# Substitutions in a minibinder against a DUF2493 protein

The target is a DUF2493 domain-containing protein from unclassified Caudoviricetes.

Target sequence: MKRLLITGSRHTVDMKTIEHRLAHEFEEHPDAVLVHGGAAGADNIAGYIWFEFGGNVEVHYANWDQYGKAAGNIRNQEMVDLGAYLCLAFPMKQSTGTFDCIKRADKAGIPVETIMLGR

Starting binder sequence: SLARLAGRITRAHLAIAEVRRYRDAAEAAGTAESPDLVAAYDNYIPQFQQRLRDRQEDYRIAERRAQ

Predicted complex (target, then binder):
């Protein structure tokens, strides 16, 4: 019913920060569907944690074979087009793809909460 | 409680199996990104397994207190 959109660094290993934020969200919205792009890092960590809590997870993989370099951006727009009540972003300093998804979510009127990760 | 912890343990087992399937699929795909994805999944799996062991210990403690 409600969609929680995840985006973030492909390089993070900071499970504790991600878990802490998702635990709070699960308390408030245990029936929300966590939506992520199937990337390593924040996507996979968040998906694992949400599923372990008992939440539903929906994954949208980029089609690199069909769209090449544009595949990630196209996938990000597809996720945003589904709508979400909140976007949780877990970027690291060098996360250009995460900021693309943030920009698209913001333009669509989805509230974005950004948690900058150091690792 | 006890039922909630048991559910988390069951789902943790399923999630670890799923992450392994993603890891194996990334390796089989043989793309330019495959080595990085495999390395990331291999990094996560032991951490997920440790979380499972922690929940199993929480369950044992809660079980003893219920008796």
């Amino acid at each position: 019913m409600k969609r929680l959109l995840i985006t973030g660094s492909r390089h993070t290993v900071d499970m504790k920060t991600i878990e802490h934020r998702l635990a709070h969200e699960f308390e408030e919205h245990p029936d929300a569907v966590l939506v992520h792009g199937g990337a390593a890092g924040a996507d996979n960590i968040a998906g694992y944690i949400w599923f372990e809590f008992g939440g539903n997870v929906e994954v949208h993989y980029a089609n690199w074979d069909q769209y090449g370099k544009a595949a990630g951006n196209i996938r990000n727009q597809e996720m945003v087009d589904l709508g979400a009540y909140l976007c949780l972003a877990f970027p690291m300093k060098q996360s250009t793809g995460t900021f693309d998804c943030i920009k698209r979510a913001d333009k669509a009127g989805i509230p974005v909460e950004t948690i900058m990760l150091g690792r | 409680s006890l039922a909630r912890l048991a559910g988390r343990i069951t789902r943790a087992h399923l999630a670890i199996a799923e992450v392994r399937r993603y890891r194996d699929a990334a390796e089989a795909a043989g793309t330019a990104e495959s080595p990085d994805l495999v390395a990331a999944y291999d990094n996560y799996i032991p951490q997920f397994q440790q979380r499972l062991r922690d929940r199993q210990e929480d369950y044992r403690i809660a079980e003893r207190r219920a008796q």

All structures and binding outcomes described here are computed predictions, and none has been measured in an experiment.

1. What does A12->M do in the binder's first helix? Predicted affinity stays about the same. The alanine only grazes target Y48 and E52, whereas the longer methionine rests against E52. New hydrogen bonds appear elsewhere, from binder Y41 to target N44 and from binder Q47 to the backbone of target V13, yet the added contacts bring no net benefit. The starting design remains the parent sequence, the best so far and the one on which the next candidate is built.

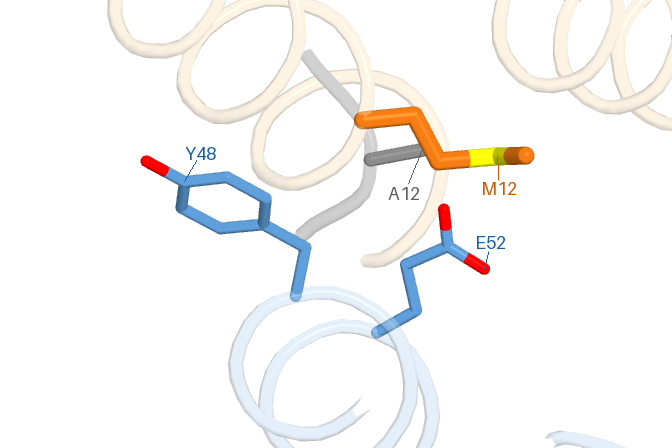
Binder A12->M beside target Y48 and E52, with the old side chain in gray, the new one in orange and target residues in blue. These views use one predicted model apiece and draw its polar contacts as dashes; a bond that most other predictions lack is treated as absent in the text.

2. How does E33->D, in the second helix, affect the binder? The calculation has no real preference. The glutamate forms a salt bridge with target R10, while aspartate, with the same charge but one carbon less reach, finds no lasting partner. This suggests that the bridge contributes little, and the parent sequence keeps E33.

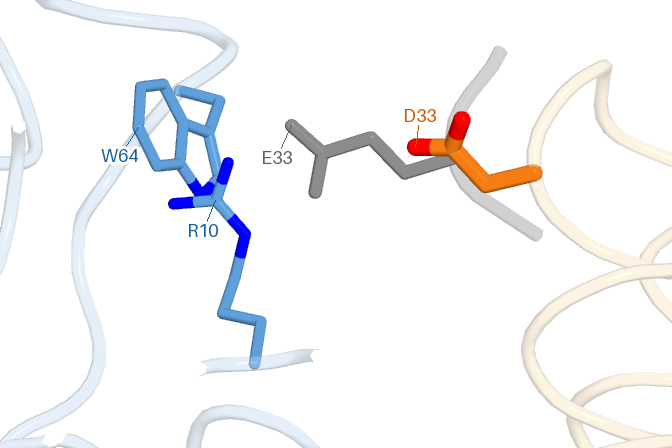
Binder E33->D, shown with target R10 and W64.

3. Does N43->R, also in the second helix, make a difference? The candidate is predicted to bind about as tightly as the parent sequence. Asparagine and arginine both lie against target V13, whose nonpolar side chain has nothing obvious to offer a positive charge. The substitution is not kept.

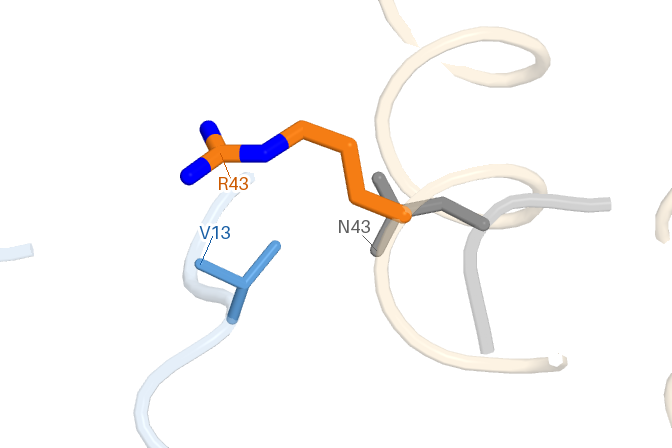
Binder N43->R next to target V13.

4. What happens when N43->W and Y44->T are made together? Predicted affinity is essentially level, so neither is retained. Tryptophan takes over the asparagine's contact with target V13. Binder Y44 hydrogen-bonds to the backbone of target G41 and sits against G41 and I45, both of which the small threonine scarcely reaches. Meanwhile, binder A12 and I16 settle against target Y48. Gains may offset losses, but the two substitutions cannot be weighed separately.

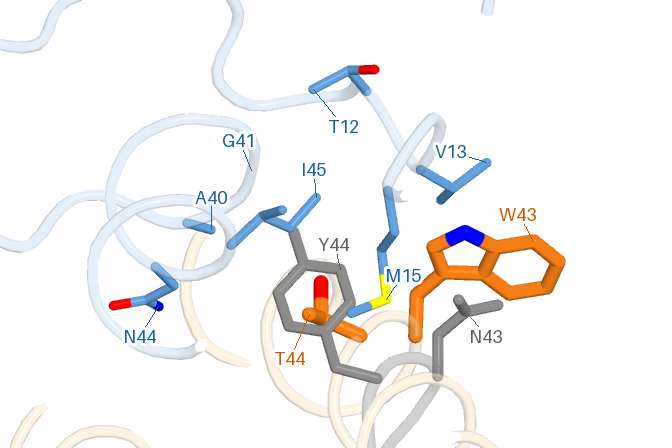
Binder N43->W and Y44->T among target residues including V13, G41 and I45.

5. How does the first helix respond to R11->I with A15->T? This candidate is predicted to bind more weakly, and the parent sequence stands. Binder R11 hydrogen-bonds to the backbone of target F51 and E52 at the end of a helix, while binder A15 lies against target Y48. The candidate cannot be placed reliably on the target, so its contacts are unknown. An isoleucine side chain cannot donate hydrogen bonds, which is a plausible cause, although a polar threonine beside the target's aromatic ring could also contribute.

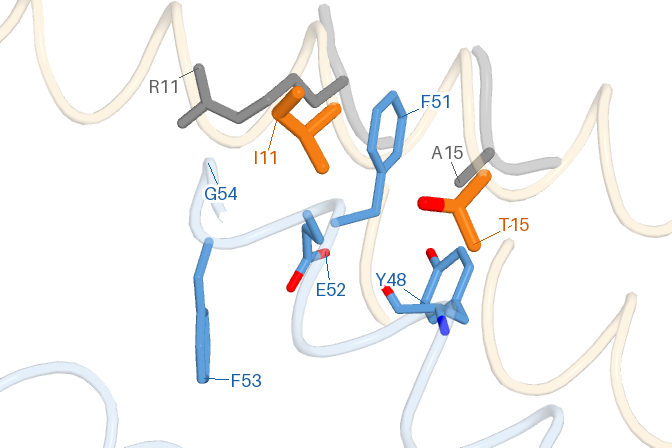
Binder R11->I and A15->T laid onto the pose of the parent sequence, near target Y48, F51, E52 and G54.

6. What follows from R51->M in the second helix? Predicted affinity rises sharply. The arginine touches target M15 and forms salt bridges with target E19 and E52, and methionine lies against the same two glutamates without a charge. Contacts shift elsewhere too: binder E18 meets target Y48, and binder Y41 replaces Y44 in bonding to the backbone of target G41. Partly burying an arginine means stripping water from it, which may cost more here than the bridges repay, while methionine suits the carbon stems of the glutamates. This candidate becomes the parent sequence.

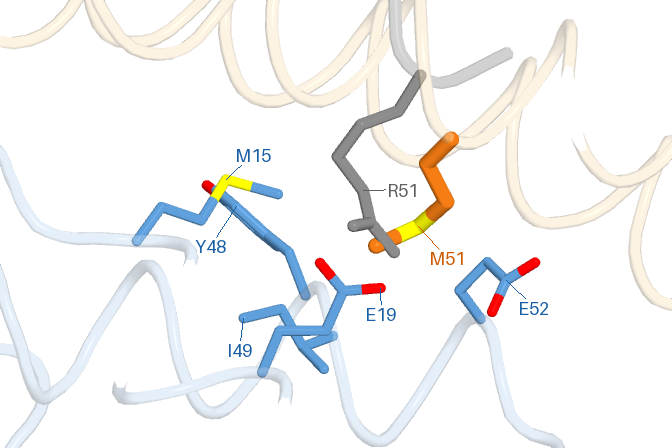
Binder R51->M with target M15, E19, Y48, I49 and E52.

7. What does A40->L change, earlier in the same helix? The binder is predicted to bind more tightly. Alanine only brushes target V13, but leucine extends to H11 in the same target loop, probably covering surface that a methyl group leaves open. Binder Y44 also recovers its hydrogen bond to the backbone of target G41, and binder M51 reaches target M15. L40 joins M51 in the parent sequence.

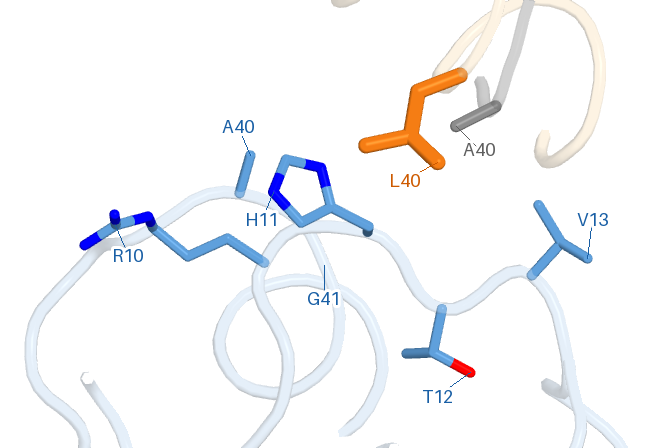
Binder A40->L beside target loop residues R10, H11, T12 and V13.

8. How does A12->L fare in the first helix? It is disfavored by the calculation, and A12 stays. Leucine presses against target E52, which alanine hardly reaches, but binder M51 loses its contacts with target M15 and E52. The branched leucine may compete with M51 for room around that glutamate. That would fit the neutral result for methionine at position 12, a more flexible side chain tested while position 51 is still arginine.

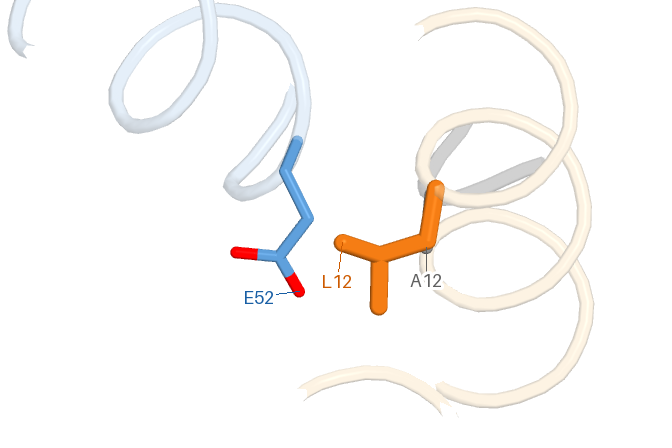
Binder A12->L next to target E52.

9. What is the effect of R8->Y, one turn earlier? Predicted affinity falls. Both side chains lie against target E52 and F53, but tyrosine offers E52 a neutral hydrogen bond in place of a salt bridge. Binder R11, A12 and A15 gain contact with that glutamate as binder M51 loses it. The missing charge pair, the disturbance of M51 or both may be responsible, and the parent sequence keeps R8.

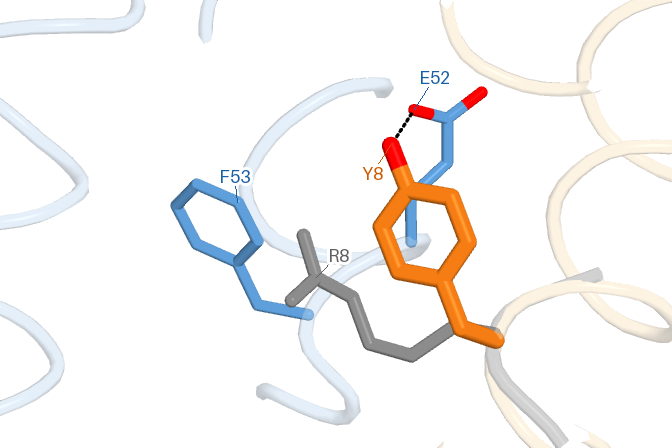
Binder R8->Y with target E52 and F53.

10. What comes of combining A15->I and Y22->K in the first helix? The pair is favored by the calculation, and both enter the parent sequence. Alanine at position 15 touches only target Y48, whereas isoleucine spans target Y48, F51 and E52. At position 22, the tyrosine has no stable contact and the lysine merely skims target Y48. Fuller nonpolar packing against the aromatic rings is the likelier explanation, although neither substitution is tested alone.

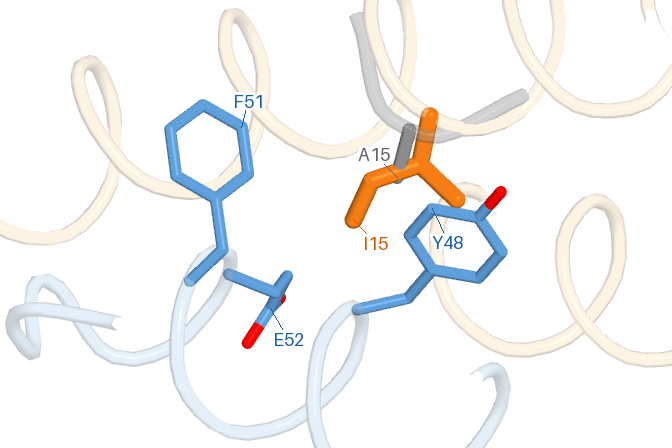
Binder A15->I facing target Y48, F51 and E52.

11. Does K22->L alter the picture? Predicted affinity hardly moves, and K22 is retained. Lysine makes only glancing contact with target Y48, and leucine does little more with target N44 and Y48. Position 22 seems to lie at the rim of the interface, where a charged and a nonpolar side chain serve about equally.

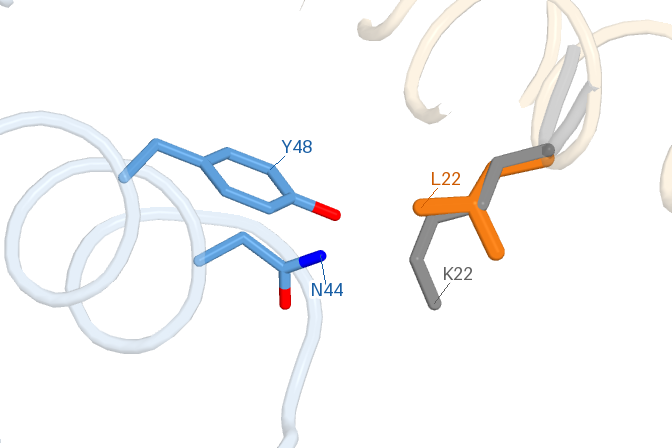
Binder K22->L near target N44 and Y48.

12. How do L40->I and F48->M behave together in the second helix? The candidate is predicted to bind more weakly and is set aside. Isoleucine, which branches closer to the backbone, loses leucine's contact with target H11 and only grazes target R10. Methionine still meets target M15 and Y48, as phenylalanine does, but lacks its broad, rigid ring. Binder E18 also loses contact with target Y48. Either substitution could account for the decline, conservative as both look.

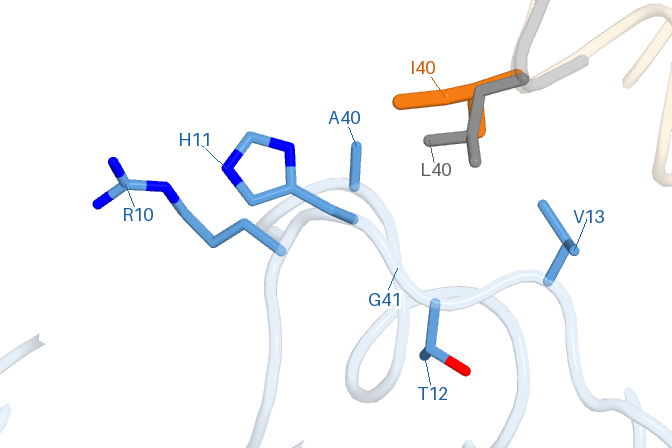
Binder L40->I alongside target R10, H11, T12 and V13.

13. What does a large ring do at binder position 47, through Q47->W? The calculation rates it about equal to the parent sequence. Glutamine hydrogen-bonds to the backbone of target V13 and touches target M15. Tryptophan gives up that bond and spreads across target M15, E19 and I49, while neighboring binder F48 shifts from target M15 to I49. The wider packing appears only to balance what is lost, so Q47 stays.

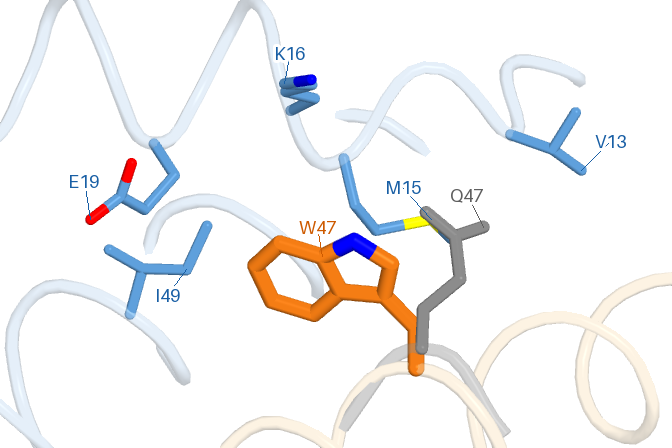
Binder Q47->W with target V13, M15, K16, E19 and I49.

14. And what does a ring do at position 40, through L40->F? Predicted affinity drops, so the leucine is kept. Phenylalanine leaves target H11 and lies against target A40, G41 and I45 instead. Binder N43 loses its contact with target V13, and binder Y44 and Q47 lose their hydrogen bonds to the backbone of target G41 and V13, respectively. The ring seems to fit poorly where leucine sits, unsettling this stretch of the second helix.

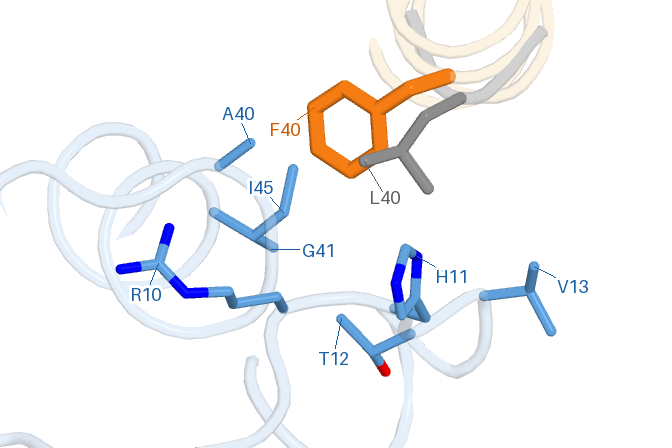
Binder L40->F among target residues including H11, A40, G41 and I45.

15. Where does pairing N43->R with Y44->L lead? Predicted binding is about unchanged, and neither is carried forward. Arginine preserves the contact with target V13 but comes close to the like charge of target R119. Leucine keeps the tyrosine's packing against target V13 and I45 without its hydrogen bonds to the backbone of target T12 and G41, and binder M51 regains target M15. Those hydrogen bonds therefore look dispensable, at least in this pairing.

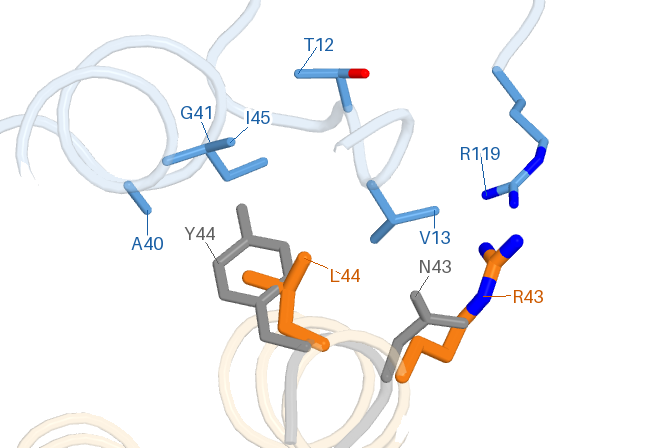
Binder N43->R and Y44->L with target T12, V13, G41, I45 and R119.

16. What happens with E18->P in the first helix? The candidate is neither favored nor disfavored by the calculation. Proline rests against target Y48 just as glutamate does, which suggests that this contact needs no charge. Proline often strains a helix, and the contacts do not explain why no penalty appears here. The parent sequence keeps E18.

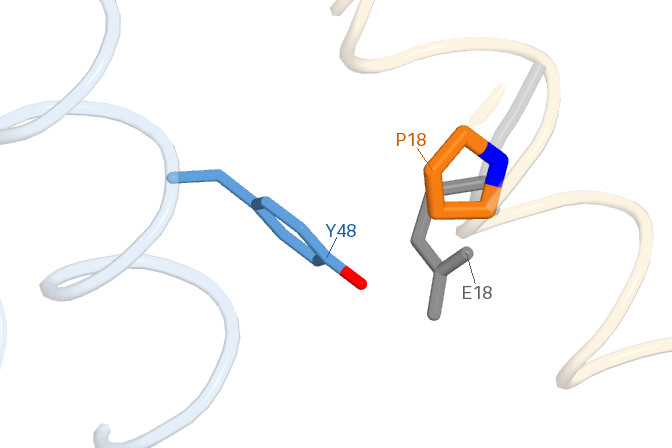
Binder E18->P next to target Y48.

17. How does the second helix respond to F48->P? Predicted affinity falls steeply, and F48 stays. Phenylalanine lies against target M15 and Y48, whereas proline scarcely reaches M15. Binder N43 also loses target V13, and binder Y44 loses its hydrogen bonds to the target backbone. Removing the ring probably leaves a gap in the middle of the interface, and proline, having no backbone NH, may distort the helix as well.

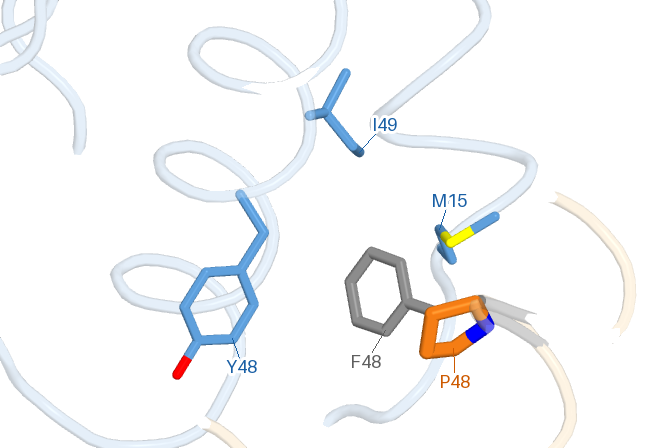
Binder F48->P with target M15, Y48 and I49.

The best design overall is candidate 10, which carries A15->I, Y22->K, A40->L and R51->M. It is predicted to bind far more tightly than the starting design, and its interface is modelled with confidence.

Its sequence is: SLARLAGRITRAHLIIAEVRRKRDAAEAAGTAESPDLVALYDNYIPQFQQMLRDRQEDYRIAERRAQ

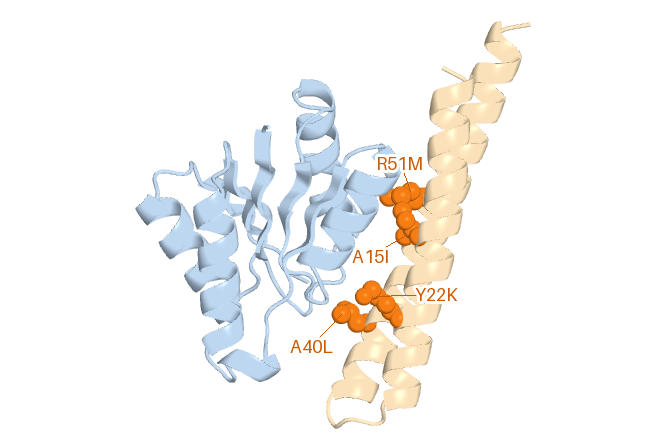
The whole final complex, with the target in pale blue, the binder in pale orange and the side chains that differ from the start as orange spheres.

What, then, does this target want from a binder? The predictions favor two helices that cover target M15, Y48 and F51 with nonpolar side chains. In the binder, that means phenylalanine at 48, supported by L14, V19 and probably isoleucine at 15. The largest predicted gain comes from methionine in place of arginine at 51, even though it faces target E19 and E52. At binder position 40, leucine reaches target H11 and is preferred to both alanine and phenylalanine.

Around this center, the predictions favor binder R8 for its salt bridge to target E52 and, less certainly, binder R11 for its hydrogen bonds to the target backbone. Binder positions 18, 22, 33, 43, 44 and 47 tolerate the alternatives tried, so an extra contact there need not mean higher predicted affinity. The calculations argue most strongly against proline at 48. They also disfavor leucine at 12, tyrosine at 8, and the pairs R11->I with A15->T and L40->I with F48->M.